# Fitting a nanobody to a phage adenosylmethionine decarboxylase

A surface that mixes hydrocarbon with charge poses a chemical problem: a binder must cover the nonpolar side chains without stranding the polar groups it removes from water. The site considered here, on adenosylmethionine decarboxylase from an unclassified Caudoviricetes phage, was such a surface, formed by a helix, several strands and the end of the chain. Nothing was tested at the bench, and all structures and binding effects were computed.

Target sequence, possibly a single domain: MENKQVSTEGVHIILELRVKEGKDFSGDNLKDFFYDLLKESNATIIDCKHFVFPNGASSGIFLLGESHLSWHYWIDDGYVSLDIYTCGDSFNHTKALSIVKEDFFVDDIKVLKRGINKHGVYKIKISSTI

Starting nanobody: QVQLVESGGGLVQAGGSLRLSCAASGYTDSIATMGWFRQAPGKEREGVAAMILEFEFELYADSVKGRFTISRDKGKNTVYLQMDSLKPEDTATYYCAAKLSTDEDPDILHWGQGTQVTVSS

Folding the sequences together gives this model.
């Protein structure tokens, strides 16, 4: 019964973020922020690979039981590109997004539904803001 | 065709409040985003507030942050715009808009007819 609900369906959230004034995400700080975000959002963290550049910018990926979270941080621009891709229904997207809004302005957000169903490959559906 | 019907507009003095409603009908299970735009005479239509319904994710134009609040009536396809601390600059026709998950073009917006908001000094 539960296996009939397990599918290839996933939710891919793509975010364009600007760091709010007074926030310090240099070095490992952004990785630590996303770690806490994932724990608070009921993600299963399998591994993390990241790199911190000499100026304190970073790039990284968390491998999750639910797929992944990845980011690129351009410290001089205060800009973060963020991908959250999750399958199944255990990840708390609402919580994750609320945590992001505490420290970041969200310049853009896109939500794609991915996977296949009994009728073939999902058409990519994009929900975005105004 | 989805239909959007706005209500709640009117005349109010500066510093006052209004609450707009937008009721959606037709194709309502397909609505992904609902929001509010406004257009003052001689100006381009601009976004005011939006909600991605699945996550109740709210976004606001900078000019209204802290004064306007978008909300929804769970179980109904109605969104609201609570407008507090109104300024004469908020005077405009306010339009409800929706994006459907079933549209092939992600830029398609479905519009209501608009409701007038006039803020006097």
């Amino acid at each position: 019964m539960e296996n009939k609900q397990v599918s290839t369906e996933g939710v891919h959230i793509i975010l364009e973020l600007r760091v709010k004034e007074g926030k310090d995400f240099s070095g490992d700080n952004l990785k630590d922020f996303f770690y806490d975000l994932l724990k608070e959002s009921n993600a299963t963290i399998i591994d993390c690979k990241h790199f911190v550049f000499p100026n304190g910018a970073s790039s990284g990926i968390f491998l999750l039981g639910e797929s992944h979270l990845s980011w690129h941080y351009w410290i001089d621009d205060g800009y973060v590109s963020l991908d959250i891709y999750t399958c199944g229904d255990s990840f708390n997207h609402t919580k994750a997004l609320s945590i992001v809004k505490e420290d970041f302005f969200v310049d853009d957000i896109k939500v794609l539904k991915r996977g296949i169903n009994k009728h073939g490959v999902y058409k990519i559906k994009i929900s975005s803001t105004i | 065709q989805v239909q959007l019907v706005e209500s709640g507009g009117g005349l109010v003095q500066a510093g006052g409040s209004l609450r707009l409603s937008c009721a959606a009908s037709g194709y309502t299970d397909s609505i992904a985003t609902m929001g509010w735009f406004r257009q003052a005479p001689g100006k381009e239509r601009e976004g005011v507030a939006a909600m991605i319904l699945e996550f109740e994710f709210e976004l606001y134009a900078d000019s209204v942050k802290g004064r306007f609040t978008i909300s929804r009536d769970k179980g109904k396809n109605t969104v609201y715009l609570q407008m507090d601390s109104l300024k004469p600059e908020d005077t405009a026709t306010y339009y409800c808009a929706a994006k459907l998950s079933t549209d092939e073009d992600p830029d398609i917006l479905h519009w209501g007819q608009g409701t007038q908001v006039t803020v006097s000094s």

Residues were numbered sequentially along each chain, without an antibody numbering scheme. Each variant was built from, and compared with, the parent sequence, meaning the best design up to that point. All replacements were in the binder.

## The binding loops and the target's helix and tail

Variant 1 carried T33P+E54S. Binder Thr33, in CDR1, had hydrogen-bonded to the backbone of target Ser128, and Glu54, in CDR2, had formed a salt bridge with target Lys113. The variant was predicted to bind more weakly, and its position on the target was uncertain. Proline lacks a hydroxyl and serine a charge, so either lost interaction could have mattered.

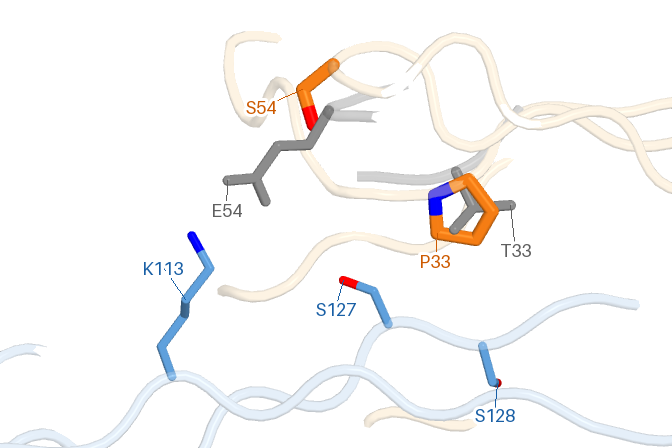
T33P+E54S laid onto the parent's pose near target Lys113, Ser127 and Ser128, with old side chains gray, new ones orange and target residues blue. Throughout, dashed lines are the polar contacts of just the one model drawn; the text goes by what most predictions agree on, which may be fewer bonds.

In variant 2, F55Y+E104L, the replacements fell on Phe55 of CDR2, which lay against target Ile13, His93, Leu97 and Val111, and Glu104 of CDR3, which paired with target Lys123. Predicted binding was essentially unchanged, so the parent stayed. Tyr55 kept those neighbors except Ile13, Leu104 rested against Lys123, and binder Leu59 reached target Ile109. The salt bridge appeared dispensable in this setting.

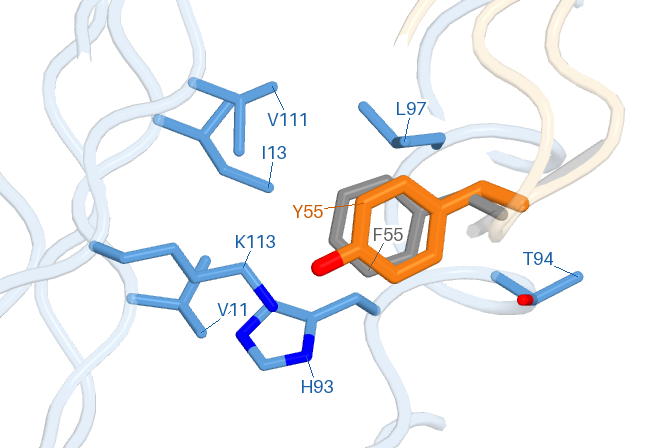
F55Y among target Ile13, His93, Leu97 and Val111.

Variant 3, F55D+L59Q, altered the same ring together with Leu59 of CDR2, a neighbor of target Val106 and Thr129. The predicted effect was strongly negative, and no reliable complex emerged. Both replacements offered polar groups to largely nonpolar surfaces, probably at a cost in desolvation.

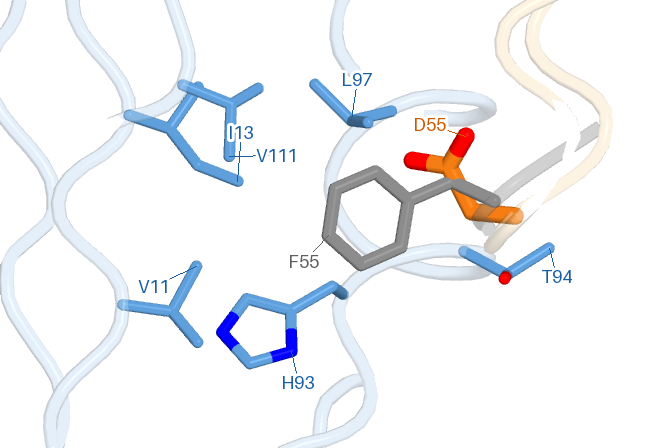
F55D laid onto the parent's pose beside target Ile13, His93, Leu97 and Val111.

## CDR3 along the last strand

Variant 4 combined K99R+E104L+I108S. Binder Lys99 had hydrogen-bonded to target Ser128 and the backbone of Thr129, Glu104 had paired with target Lys123, and Ile108 had no persistent partner. Weaker binding was predicted, without a dependable pose. Since E104L had been tolerated in variant 2, suspicion fell more on the other replacements.

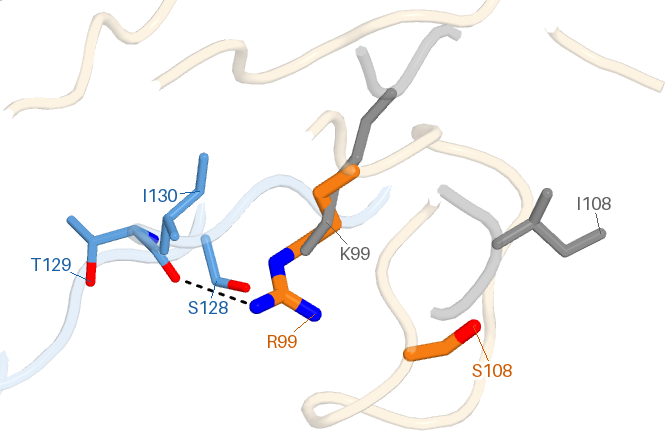
K99R+I108S near target Ser128, Thr129 and Ile130.

Variant 5, E56D+K99R+D103E, preserved every charge. Of the old residues, only Lys99 had steadily engaged the target, through Ser128 and Thr129. The predicted effect was neutral, and the parent was retained. The binder shifted, none of the new residues held a contact, and framework Phe37 left target Ile130. These losses did not explain the unchanged outcome.

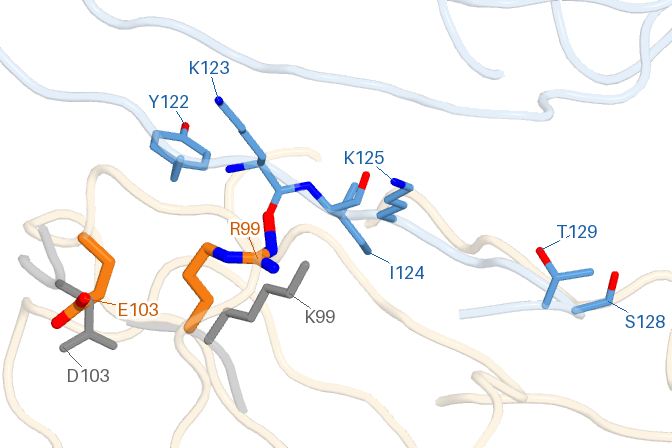
K99R+D103E with target Tyr122 to Lys125, Ser128 and Thr129.

Variant 6 introduced L100V+S101W. Binder Leu100 had no regular partner, and Ser101 only grazed target Lys125. This variant was predicted to bind more tightly and became the parent sequence. Val100 brushed target Ile126, while Trp101 spread across Val111, Lys113, Lys125, Ile126 and Ser127. An indole can cover both aliphatic residues and the hydrocarbon stems of lysines, making it the likelier contributor, although it was not tested alone.

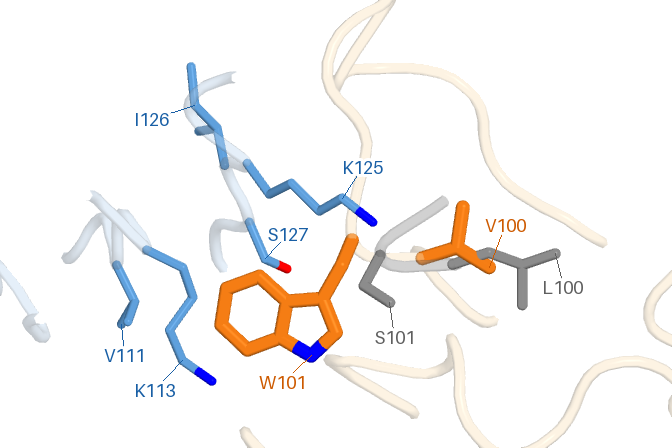
L100V+S101W against target Val111, Lys113 and Lys125 to Ser127.

In variant 7, K99R+V100L+D103E, the old binder residues had touched target Ser128 and Thr129 (Lys99), Ile126 (Val100, lightly) and Lys123 (Asp103). The predicted effect was negative. In a displaced pose, Arg99 bonded to the backbone of target Lys123, Leu100 and Glu103 lacked steady partners, and Trp101 left target Lys125. A shift tolerated in variant 5 may have become costly once there was tryptophan packing to disturb.

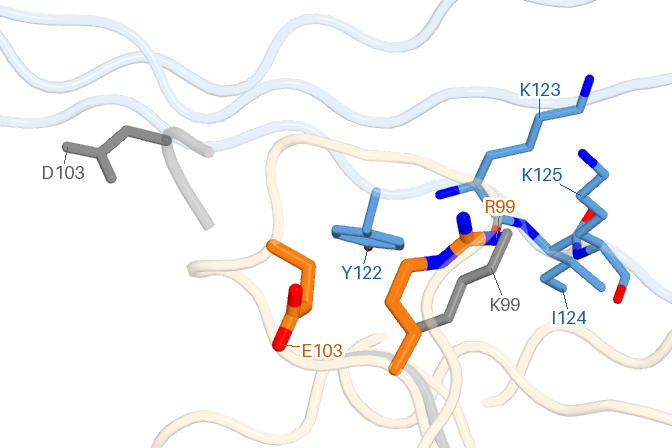
K99R+D103E near target Tyr122 to Lys125, with the parent laid onto the new pose.

## CDR2 and its neighbors between helix and strands

Variant 8 carried E54D+F55L+D103F. Binder Glu54 had paired with target Lys113, and Asp103 had rested on Lys123. Phe55 had occupied its patch around Leu97, with a backbone hydrogen bond to target Thr94. Predicted binding weakened greatly. Asp54 lost the salt bridge, Leu55 lost Val111, and Phe103 met target Asn117 and His119 to Tyr122. As the pose moved, binder Glu58 released target Lys101 and Trp101 left Val111 and Lys125. The new contacts apparently did not repay those lost.

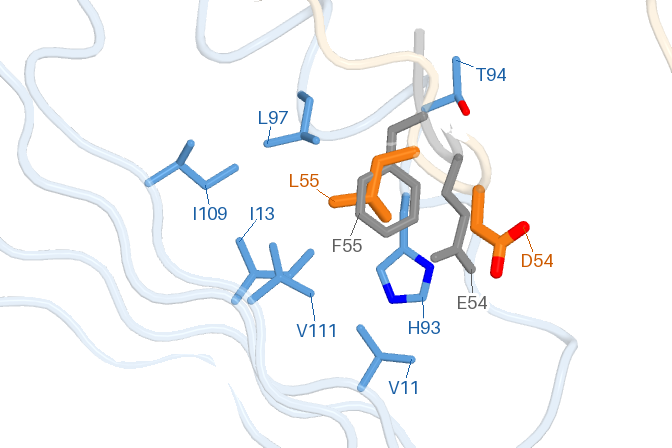
E54D+F55L near target Ile13, His93, Thr94, Leu97 and Val111.

Variant 9, A50Q+I52W+F55Y, enlarged Ala50, beside target Ile130, Ile52, beside Ile109, and Phe55, at the helix. The predicted effect was positive, and all three replacements were carried forward. Gln50 lay against target Thr129 and Ile130 and hydrogen-bonded to the latter's backbone. Trp52 spanned Ile109, Val111 and Ser127 to Thr129, while Tyr55 retained His93, Leu97 and the Thr94 bond. Binder Val100 also gained a backbone hydrogen bond to target Ser127. Because F55Y had been part of a neutral variant, better filling at 50 and 52 seemed the likelier cause.

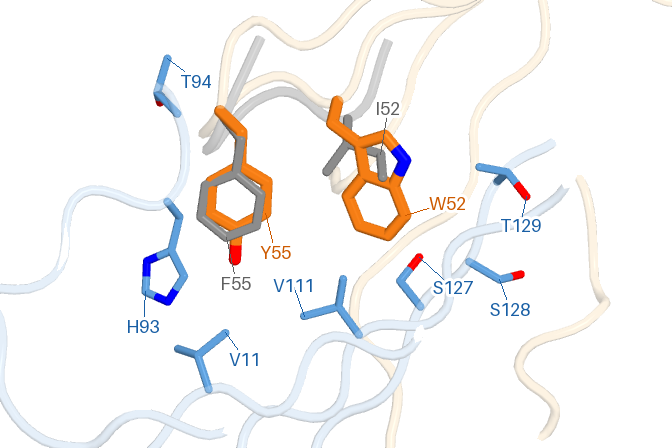
I52W+F55Y with target His93, Thr94, Val111 and Ser127 to Thr129.

Variant 10 was Q50Y+E54Q+Y55I+V100I. The old side chains and backbone had engaged the target's tail (Gln50), Lys113 (Glu54), helix (Tyr55) and Ser127 (Val100). The variant was predicted to bind much more weakly and could not be placed with confidence. Losing an amide, a charge and a ring together left several possible causes.

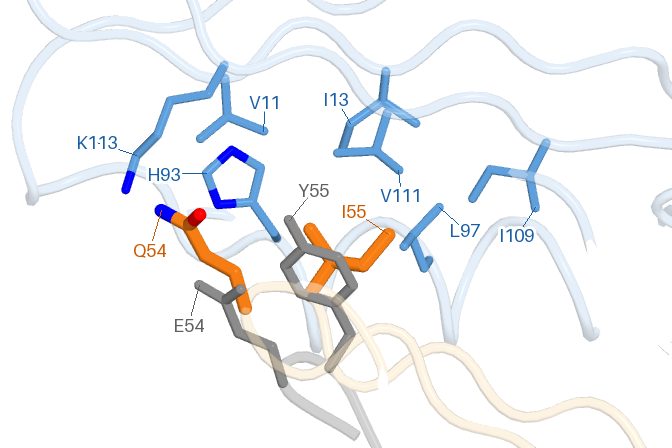
E54Q+Y55I near target His93, Leu97, Val111 and Lys113.

Variant 11, T33I+Y55R, replaced a threonine that skimmed target Ser128 and Ile130 and the tyrosine lying on His93 and Leu97. A large negative effect was predicted, with the binding geometry unresolved. A flexible cation probably suited the helix patch less well than a ring, though Ile33 may have contributed.

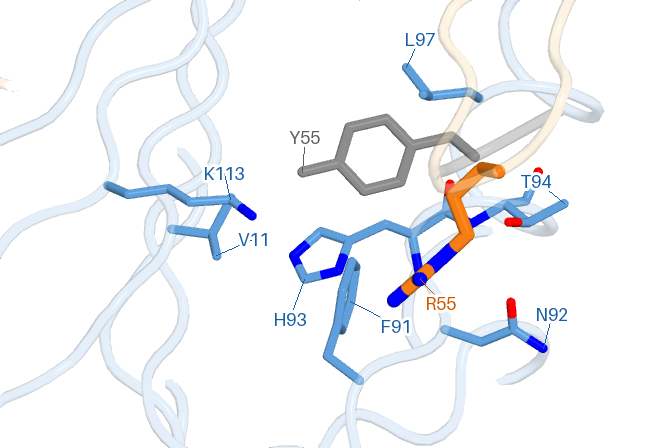
Y55R laid onto the parent's pose near target His93, Thr94, Leu97 and Lys113.

## The strands and the chain terminus

Variant 12 combined W52E+K99N+V100R+P106V. Binder Trp52 had bridged the target's strands, Lys99 had held Ser128 to Ile130, Val100 had bonded to Ser127, and Pro106 had touched Ile126. Far weaker binding was predicted, and no convincing pose was found. A carboxylate beside target Ile109 and Val111 was one plausible liability, and the shorter reach of Asn99 another.

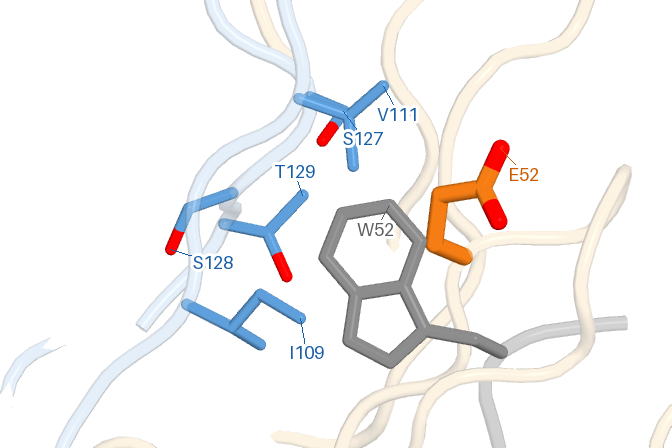
W52E beside target Ile109, Val111 and Ser127 to Thr129.

Variant 13 carried T33V+D103E+D105Y+P106R. Binder Thr33 had lightly touched the target's tail, Asp103 now formed a salt bridge with target Lys125, Asp105 had no steady partner, and Pro106 lay on Ile126. Tighter binding was predicted, making this the new parent sequence. Val33 settled against target Ile130 and Tyr105 against Lys110 and Ile126, while Glu103 only brushed Ile124 and Ile126 and Arg106 held no contact. Binder Lys99 added packing with Ser128, and Phe57 left Val106. New nonpolar contact may have outweighed the lost salt bridge.

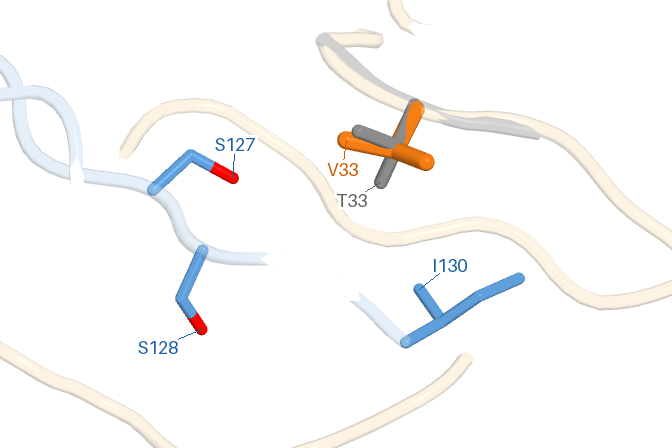
T33V near target Ser127, Ser128 and Ile130.

In variant 14, F57L+V100R+Y105N+L109G, binder Phe57 had touched target Leu97, Lys101 and Ile109. Val100 had bonded to Ser127, Tyr105 had covered Lys110 and Ile126, and Leu109 had met Ile130. The predicted effect was markedly negative. Leu57 kept the ring's neighbors and added Val106, but Arg100 and Asn105 barely reached the strand, and Gly109 lost its contact. Binder Glu58 also lost its bond to target Lys101. The thinning of CDR3 contacts offered the readiest explanation.

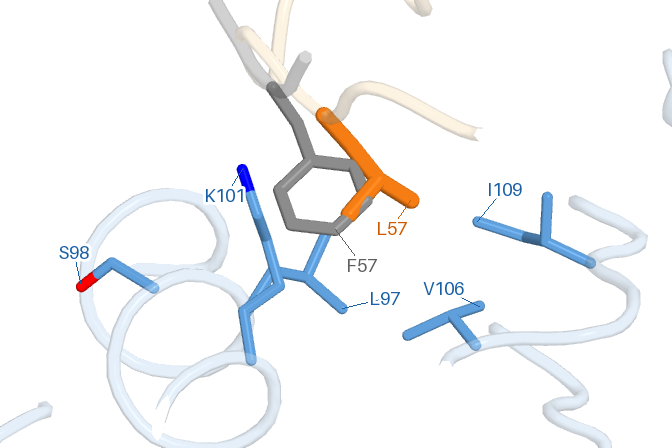
F57L among target Leu97, Ser98, Lys101, Val106 and Ile109.

Variant 15, V33T+W52I+W101S+E103D, restored starting residues in place of Val33, on target Ile130, both strand-covering tryptophans, and the lightly engaged Glu103. It was predicted to bind far more weakly. Thr33 and Ser101 hydrogen-bonded to the target backbone at Ser128 and Ile126, and Asp103 touched Lys123. However, Ile52 lost Val111, Ser101 lost the indole's broad footprint, and Tyr55 traded its Thr94 bond for one to His93. The new hydrogen bonds seemed a poor substitute for aromatic packing.

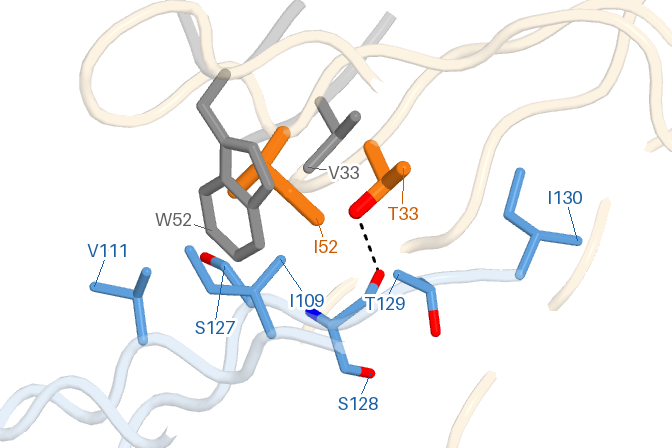
V33T+W52I along target Ile109, Val111 and Ser127 to Ile130.

Variant 16, K99S+V100Y, changed the lysine holding target Ser128 to Ile130 and the valine bonded to Ser127. Predicted binding fell sharply. Ser99 had no steady partner and Tyr100 merely grazed target Ile126, while binder Trp52 left Ser127 and Tyr105 left Lys110. Serine was probably too short to reach the tail, and the ring may have unsettled the loop.

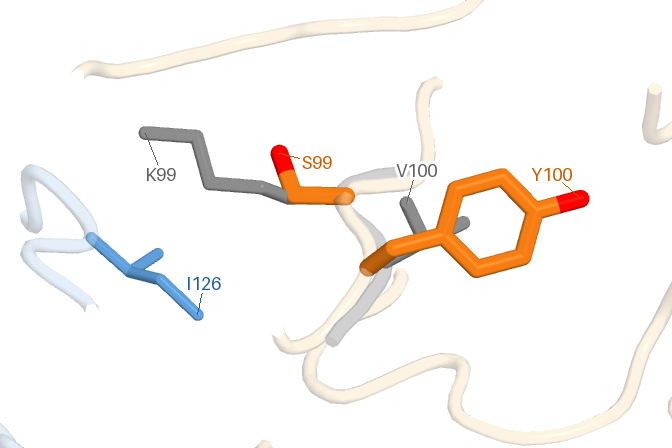
K99S+V100Y near target Ile126, with the parent laid onto the new pose.

## What the target wants from a binder

Variant 13 was the best design overall. It had a confidently modelled interface and was predicted to bind much more tightly than the starting nanobody.

Final sequence: QVQLVESGGGLVQAGGSLRLSCAASGYTDSIAVMGWFRQAPGKEREGVAQMWLEYEFELYADSVKGRFTISRDKGKNTVYLQMDSLKPEDTATYYCAAKVWTEEYRDILHWGQGTQVTVSS

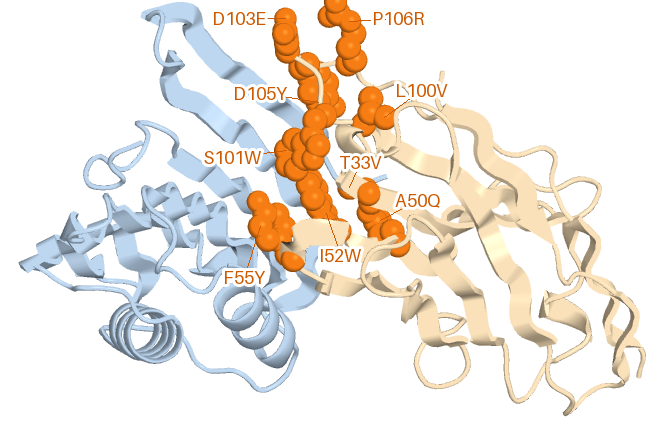
The final complex, with the target pale blue, the binder pale orange and side chains that differ from the start as orange spheres.

The predictions favored broad aromatic coverage of the target's strands, with tryptophans at binder positions 52 and 101 flanking Val111 and Ser127, and Tyr105 over Lys110 and Ile126. At the helix they favored phenylalanine or tyrosine at binder position 55, with Phe57 alongside. Target Ile130 was best enclosed by binder Val33, Phe37, Gln50 and Leu109.

The favored polar contacts ran from binder Glu54 to target Lys113, from Lys99 to Ser128 and Thr129, and from Gln50 to the Ile130 backbone. The binder's backbone also bonded to target Lys101 at position 58, Ser127 at Val100 and Ile126 at Thr102. Salt bridges from positions 103 and 104 appeared expendable.

The predictions argued against a nonaromatic residue at 55, smaller residues at 52 and 101, and bulky ones at 100, and no variant that replaced Glu54 or Lys99 came out ahead. Because replacements always came in groups, these preferences were inferred from combinations and were not established for any single residue.